# Fitting a minibinder to the strands of TATA-box-binding protein

The surface covered by this binder was a long stretch of β-strands and adjoining loops on the TATA-box-binding protein of Cenarchaeum symbiosum. It mixed aliphatic and aromatic side chains with polar and basic ones, and the 63-residue minibinder lay across it with three helices and their loops.

Target sequence: MLDPRTRPRVVNVVSTSDLVQRVSAKKMAAMPCCMYDEAVYGGRCGYIKTPGMQGRVTVFISGKMISVGARSVRASFGQLHEARLHLVRNGAAGDCKIRPVVRNIVATVDAGRNVPIDRISSRMPGAVYDPGSFPGMILKGLDSCSFLVFASGKMVIAGAKSPDELRRSSFDLLTRLNNAGA

Starting binder sequence: DPDAFEELLRELAGEDEPVSPESVRRAREVLKQHARKSLEDFLKDELDDDDIPDFFDDILEPF

Predicted structure:
């Protein structure tokens, strides 16, 4: 049987924040660690990547920001705070507070053994498994998460909106696999 | 790094499982749909409809 308490490993967090003010395109085009090109998406956004970021932050002229590529919620929120600070220090935005929000967590789970997905996929309602097209079994969770399950026992969870939801989704996935005969 | 996602997928599938370009694209689509759904309201009126697919490919490419 799989251990339902196996910890997922976060590989990407998408988070957002809003400066609630316009951001200067002219200043973004001139400041370090920022790429801004008026030909890209009608000049509506720029990209900030400082040396400490695991990923990067997209900054819209409206003040909306999107953080991607961080491997934890803390790091993802840290990227938004760093982007805000960078914009303020370079005069592209006025001083402000932000309220970061998690939008999507992608994580992997390693069961540590093979999973007989060819045998159990027919016993799991809604499972999609076509090994000629894709080697993994695709499942939907009840809380809107998606799961990719491979015969190696490695899995992907996508769509969680908090670390708690991620842990619950991981537990539910592994329990469903056990019940199907994993 | 676009090769990083393909390498992760190959690791997940195992040595004996084939991983085609179609499999990489399909797995990427599954993962991206959740980010797209969660961001739609946040990005309302920020992008033209024609830009939306390319924008999501752009911001989610590293995974």
């Amino acid at each position: 049987m799989l251990d339902p308490r196996t910890r997922p490993r976060v590989v990407n967090v998408v988070s957002t924040s809003d400066l609630v003010q316009r951001v200067s395109a002219k200043k973004m085009a001139a400041m370090p660690c920022c790429m801004y090109d008026e030909a890209v998406y009608g000049g509506r956004c720029g990209y900030i990547k400082t040396p400490g970021m695991q990923g990067r932050v997209t900054v819209f002229i409206s003040g909306k920001m999107i953080s991607v590529g961080a491997r934890s919620v803390r790091a993802s929120f840290g990227q938004l705070h760093e982007a805000r600070l960078h914009l303020v220090r370079n005069g592209a935005a006025g001083d402000c507070k932000i309220r970061p929000v998690v939008r999507n967590i992608v994580a992997t789970v390693d069961a540590g053994r093979n999973v007989p997905i060819d045998r159990i996929s027919s016993r799991m309602p809604g499972a999609v498994y076509d090994p000629g097209s894709f080697p993994g079994m695709i499942l939907k969770g009840l809380d809107s998460c998606s799961f990719l399950v491979f015969a190696s026992g490695k899995m992907v969870i996508a769509g969680a909106k908090s670390p708690d939801e991620l842990r619950r989704s991981s537990f539910d996935l592994l329990t469903r696999l056990n019940n199907a005969g994993a | 790094d676009p090769d990083a996602f393909e390498e992760l997928l190959r690791e997940l599938a195992g040595e004996d499982e084939p991983v085609s370009p179609e499999s990489v694209r399909r797995a990427r689509e599954v993962l991206k749909q959740h980010a797209r759904k969660s961001l739609e309201d946040f990005l309302k009126d920020e992008l033209d409809d024609d830009d939306i697919p390319d924008f999501f490919d752009d911001i989610l490419e590293p995974f």

All structures and binding effects here were computed, and only experiments could confirm them. Each variant was built from and compared with the reference, the best design up to that point.

## Helix 2 and the loop before it

L39→Q was predicted to diminish binding sharply. The binder's leucine had rested against the target's V14, I66 and R103, whereas the glutamine variant could not be placed reliably on the target. A polar amide probably suited this largely hydrophobic spot poorly, since burying it costs hydrogen bonds to water.

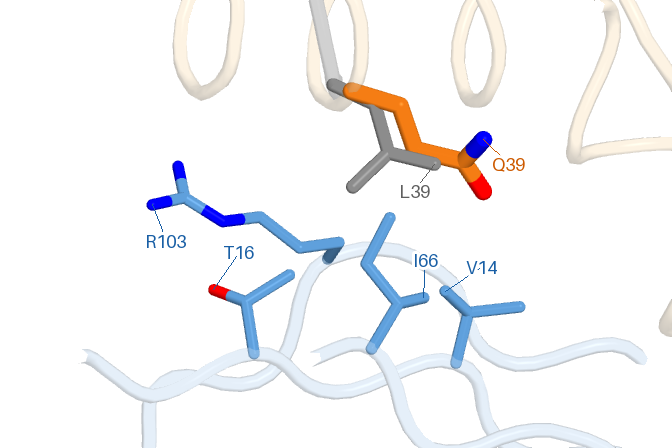
L39→Q beside target V14, T16, I66 and R103, with the old side chain gray, the new one orange and target residues blue. Each close-up shows one of several predicted models, with close polar atoms joined by dashes; some don't hold up in repeat predictions, and the text doesn't count them.

With L31→W/H34→E/F63→N, the modelled interface deteriorated. Tryptophan retained the leucine's contact with target V106. Glutamate kept a hydrogen bond to target S146 but lost the histidine's bond to that residue's backbone and its contact with C145. At the binder's C-terminus, asparagine gave up the phenylalanine's packing against target V11, N12 and V106. Any of these edits could have contributed.

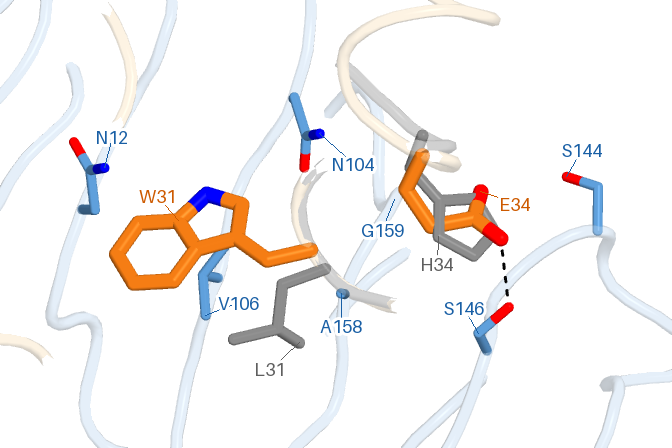
H34→E and L31→W near target V106, S146, A158 and G159.

E17→I left predicted binding essentially unchanged. The glutamate in this binder loop had only grazed target P135, and isoleucine settled against it. The extra hydrophobic contact apparently counted for little, and the edit was not kept.

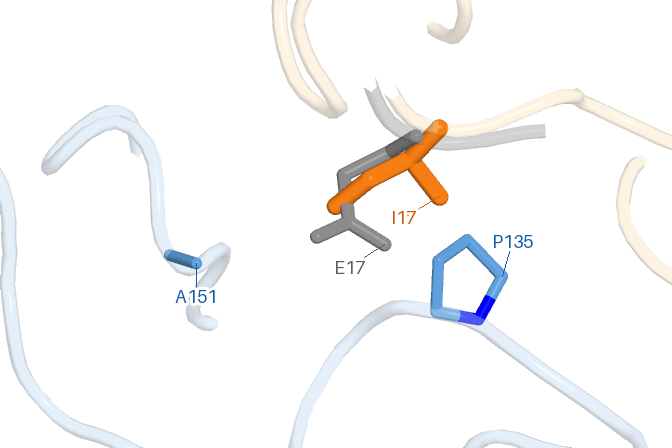
E17→I beside target P135 and A151.

The modelled interaction became far weaker with F42→D. The binder's phenylalanine had lain against target T16, S17, K64, M65, I66 and R103, with its backbone hydrogen-bonded to K64. The aspartate variant had no dependable placement. Despite the basic residues nearby, a small carboxylate probably could not replace the ring's broad nonpolar surface.

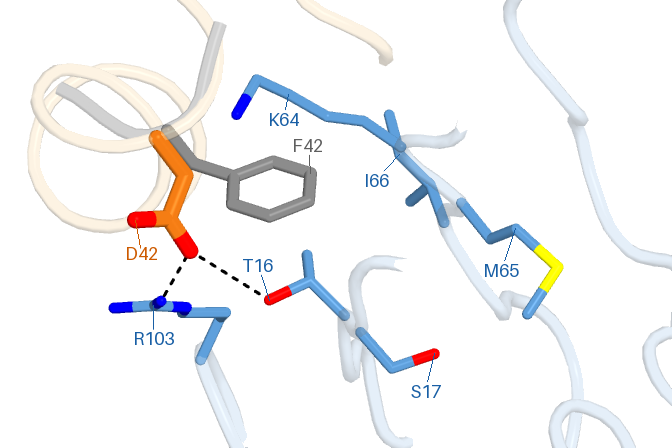
F42→D among target T16, S17, K64, M65, I66 and R103.

## Helices 1 and 3 and the edges of the site

E15→I/D58→E/P62→F was predicted to boost binding, and this variant became the reference. Binder position 15 made no lasting contact before or after. At position 58, aspartate had offered a backbone hydrogen bond to target R56, while the longer glutamate formed a salt bridge with it and hydrogen bonds to target Y41 and Y47. Phenylalanine at 62 covered target G55, R56, V68 and G69, where proline had made no stable contact.

These gains plausibly outweighed losses elsewhere, including the salt bridge from binder D51 to target R44, although no single edit could be credited.

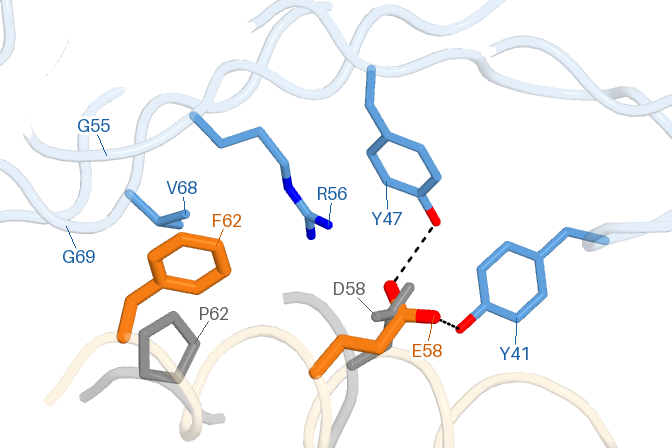
D58→E and P62→F with target Y41, Y47, G55, R56, V68 and G69.

The modelled interface improved with A13→L, which was carried into the reference. Both side chains touched target P135 and F150, so the larger leucine may simply have filled the space against those rings better. Binder E11 also gained contact with target K154, while binder S23 lost its hydrogen bond to the backbone of target S133.

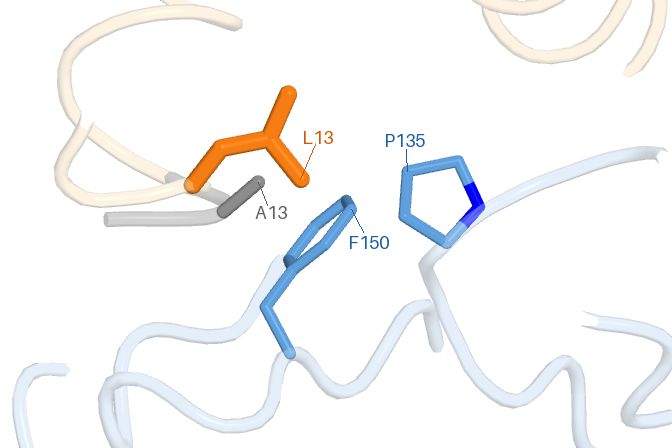
A13→L beside target P135 and F150.

L12→A/F55→M/E58→K made the modelled interaction much weaker. Alanine no longer reached target V156, and methionine stayed against target Y41 and F60 but lost T58 and I66. Lysine gave up the glutamate's hydrogen bonds to target Y41 and Y47 and its salt bridge with R56. Reduced packing and the charge reversal were both plausible causes.

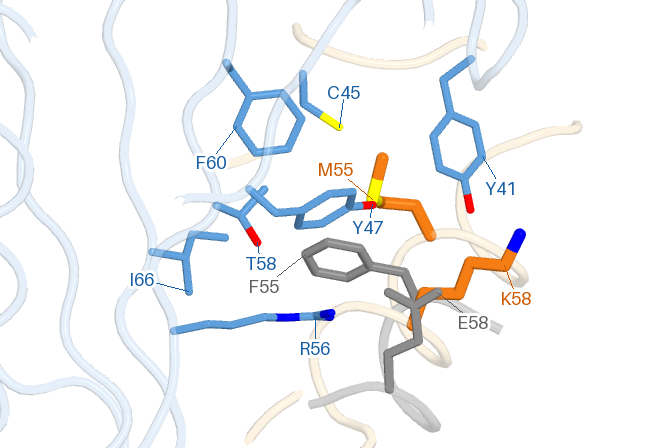
F55→M and E58→K near target Y41, Y47, R56, T58, F60 and I66.

Under L12→N/E46→D/L47→A, the modelled interface deteriorated severely. The binder's L12 had sat against target F150, K154 and V156 and made a backbone hydrogen bond to S152, but asparagine merely brushed K154. Alanine at 47 lost the leucine's hold on target Y41 and F60. Aspartate at 46 preserved the glutamate's bonds to target S62 and K64, so the missing leucines were the more visible explanation, though not an isolated one.

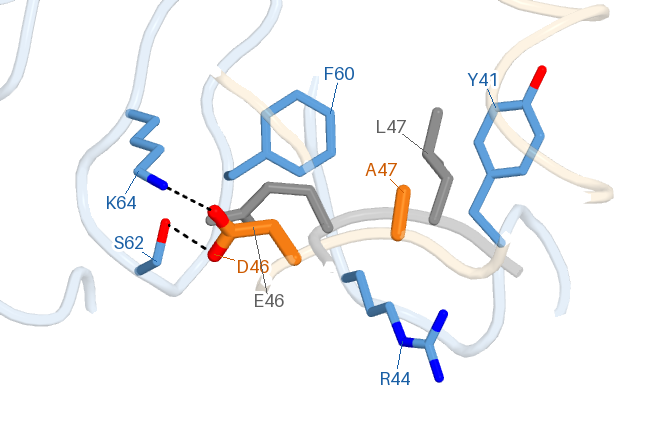
E46→D and L47→A with target Y41, R44, F60, S62 and K64.

## Packing along helices 1 and 2

A large drop in predicted binding followed L8→I/S38→K/F42→W. Position 8 lost a faint contact with target T108. Lysine at 38 added hydrogen bonds to target S144 and the G159 backbone, but brought its positive charge close to target K161. Tryptophan lost the phenylalanine's contacts with target S17 and R103, and binder L39 lost V14 and I66. The bulkier ring may have disturbed the neighbouring packing, though charge repulsion could also have contributed.

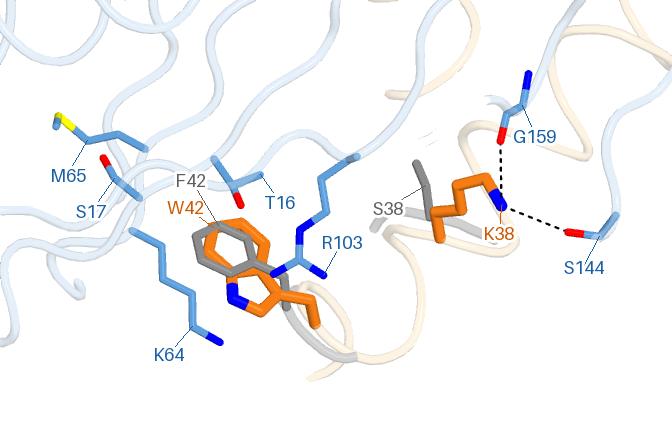
F42→W and S38→K near target T16, S17, K64, M65, R103, S144 and G159.

L9→H/G14→S/D51→V was predicted to diminish binding greatly. Histidine lay against target F134 and F150, where leucine had only skimmed F150 in the reference. Serine lightly touched target S152 and K154, and valine kept the aspartate's contact with target Y41. Binder S23 lost target F134, but the contacts did not explain so large an effect.

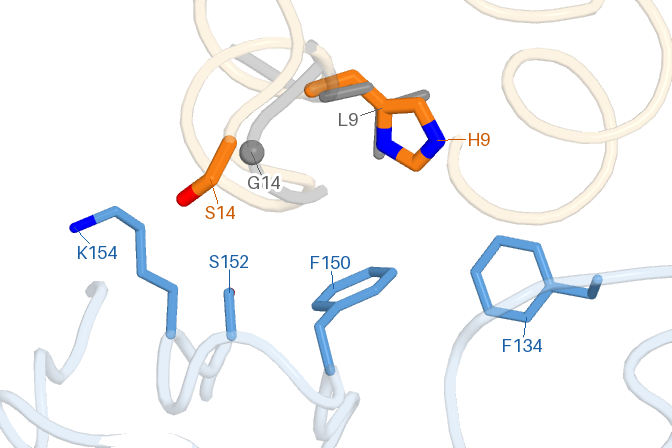
L9→H and G14→S beside target F134, F150, S152 and K154.

The modelled interaction got weaker with L12→V. Valine kept the leucine's partners, target F150, K154 and V156, and the backbone hydrogen bond to S152, while binder E11 lost touch with K154. Being shorter and β-branched, valine probably fitted less snugly, and it also favors helices less than leucine does.

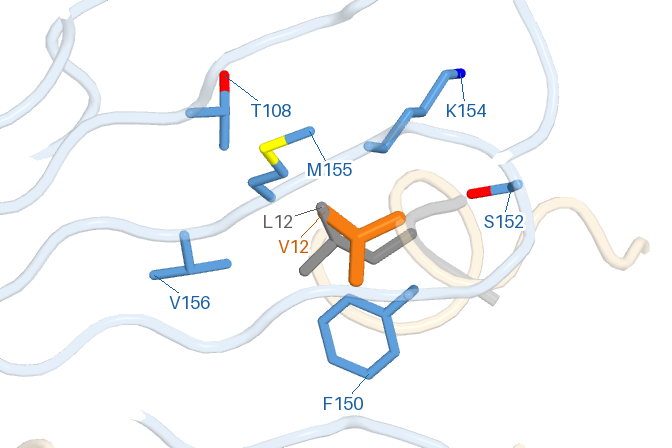
L12→V among target T108, F150, S152, K154, M155 and V156.

## The loop between helices 2 and 3

E46→R caused the modelled interface to deteriorate sharply. Arginine still touched target F60 and hydrogen-bonded to S62, but the salt bridge with target K64 gave way to a close pairing of positive charges. Binder F42 also lost its backbone hydrogen bond to K64. The charge reversal therefore seemed to unsettle both the loop and the end of the adjacent helix.

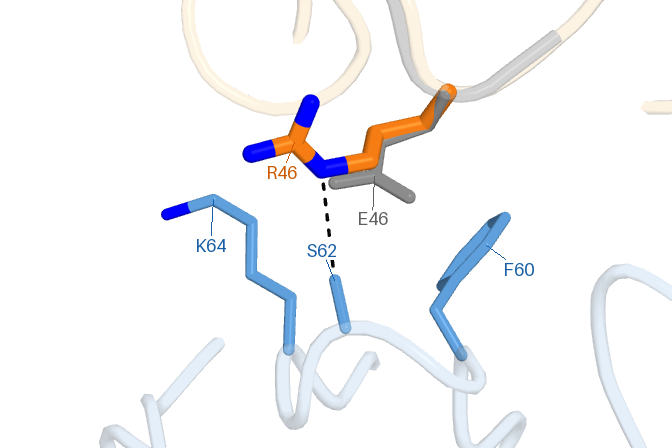
E46→R beside target F60, S62 and K64.

L47→N was predicted to diminish binding markedly. Leucine had nestled against the target's Y41 and F60 rings, whereas asparagine found no lasting partner. Binder E46 lost its salt bridge with target K64, and binder F55 lost its packing against Y41. New salt bridges from binder D49 and D51 to target R44 did not compensate, suggesting that the leucine had anchored this loop.

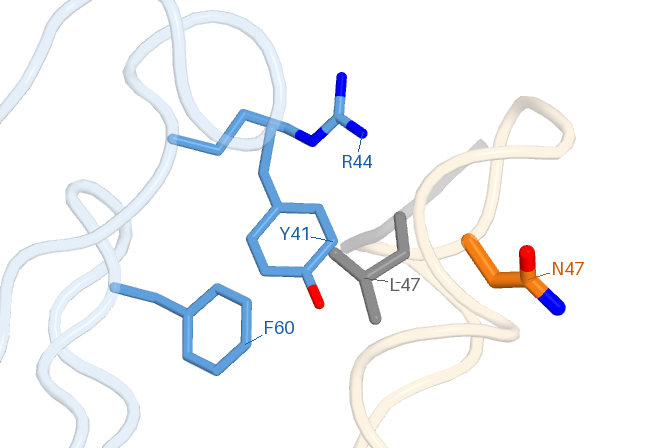
L47→N with target Y41, R44 and F60.

## The C-terminal region and the start of helix 2

With I59→Y, the modelled interaction got stronger, and the variant became the reference. Isoleucine had touched target V68, while tyrosine also reached V14 and hydrogen-bonded to N104. A ring with a polar tip seemed well matched to valines bordered by an asparagine. Backbone hydrogen bonds also formed from binder D54 to target Y41 and from binder F62 to target N12.

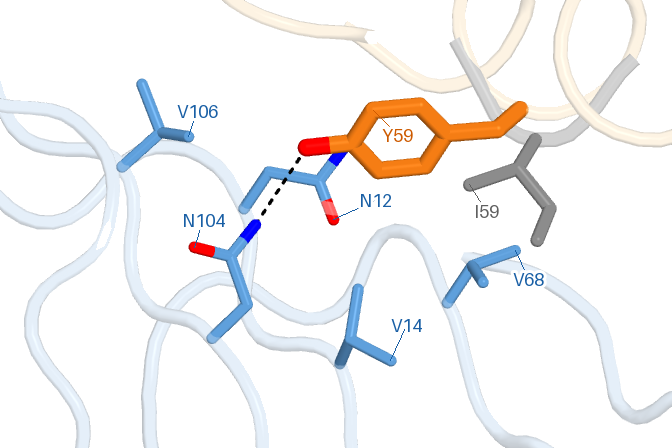
I59→Y among target N12, V14, V68, N104 and V106.

E22→K made no appreciable difference to the modelled interface and was not retained. Lysine leaned against target S133, which glutamate had scarcely reached, and binder D54 lost its backbone bond to target Y41. Unlike position 46, this position tolerated a charge reversal, probably because it had no salt bridge with the target to lose.

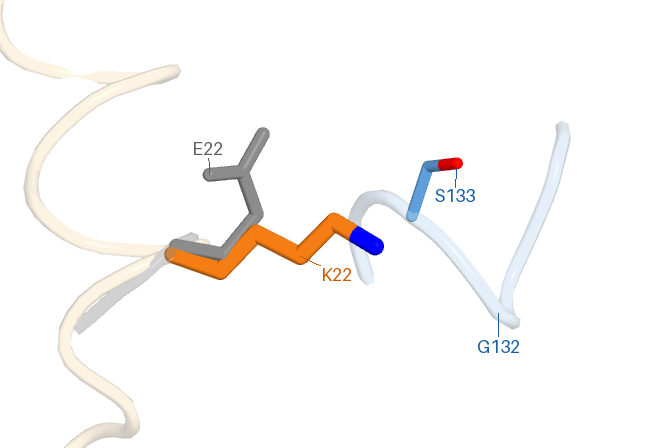
E22→K beside target G132 and S133.

V30→H/K44→H/F63→S weakened the modelled interaction greatly. Histidine at 30 kept the contact with target L148 and added a hydrogen bond to S146, while histidine at 44 just grazed target K64. Serine left the phenylalanine's site at target V11, N12 and V106, making only glancing contacts with Q54, G69 and R71. Binder Y59 also lost its hydrogen bond to target N104 and took other partners. The C-terminal region appeared to have rearranged, although the edits' shares remained unresolved.

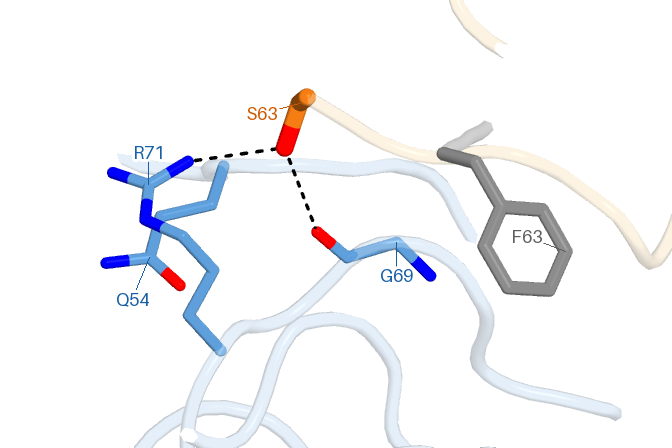
F63→S near target Q54, G69 and R71, with the old binder superimposed on the new pose.

F63→V alone was predicted to diminish binding. Valine lost target V106 and only brushed V11 and N12, and binder F62 lost its backbone hydrogen bond to N12. Hydrophobicity was apparently insufficient without the ring's reach, consistent with the contacts that asparagine and serine had lost here.

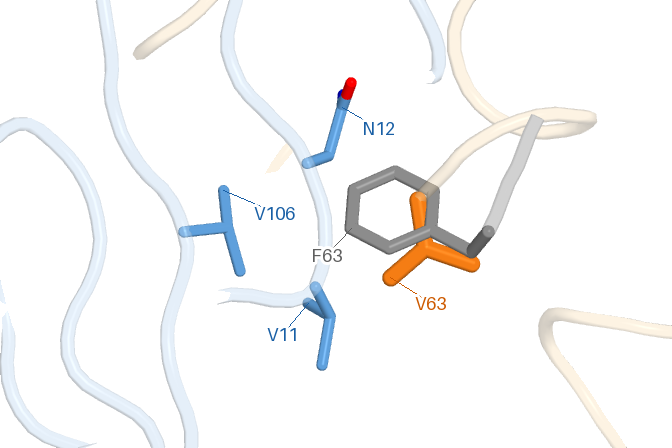
F63→V beside target V11, N12 and V106.

The modelled interface deteriorated heavily with S23→A/E46→D/F63→V. Alanine still touched target F134, and aspartate kept the bonds to target S62 and K64 while adding a backbone hydrogen bond to R44. Valine again lacked the phenylalanine's packing, though its backbone bonded to target N12. Elsewhere, binder L9, L31 and F42 lost target F150, V106 and S17, respectively. The drop exceeded that of F63→V alone, implicating one or both other edits, but their own contacts did not show why.

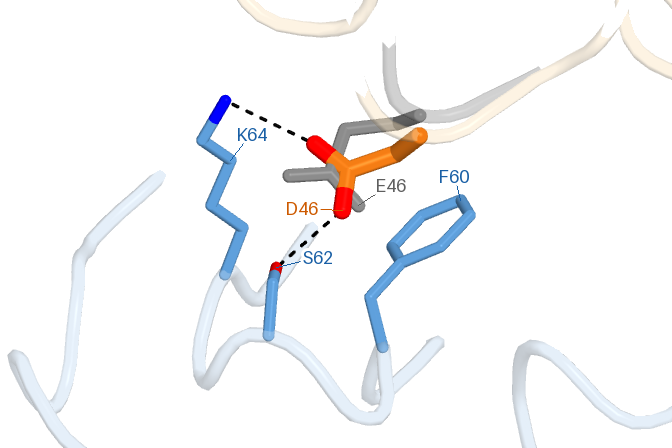
E46→D with target F60, S62 and K64.

## What the target's surface favors

The best design was the reference established by I59→Y, which also carried A13→L and E15→I/D58→E/P62→F. Its interface was predicted with confidence, and its modelled interaction was far stronger than that of the starting binder.

Final binder sequence: DPDAFEELLRELLGIDEPVSPESVRRAREVLKQHARKSLEDFLKDELDDDDIPDFFDEYLEFF

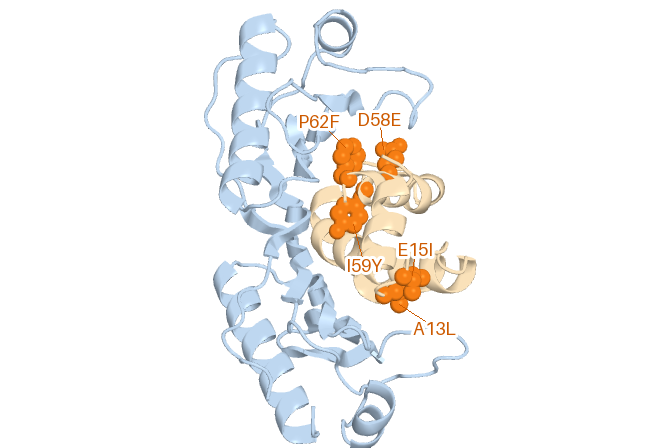
The whole final complex, with the target pale blue, the binder pale orange and side chains that differ from the start shown as orange spheres.

The predictions favor well-fitted hydrophobic side chains along the whole site. In the middle, that means binder L39 against target V14 and I66, F42 against the T16 and K64 region, and L47 against Y41 and F60. Helix 1 does best with leucines at 12 and 13 around target F150. At the C-terminal end, the predictions favor Y59 reaching target N104 and F63 covering V11, N12 and V106. Binder F55 and F62 add aromatic packing, though neither was tested alone.

Charge is favored where it meets a specific partner: glutamate at binder position 46 for target K64 and, on evidence from combined edits only, at 58 for target R56. Binder positions 17 and 22 appear tolerant. The predictions argue against polar replacements at 39, 42 and 47, smaller side chains at 12 and 63, and a positive charge at 46.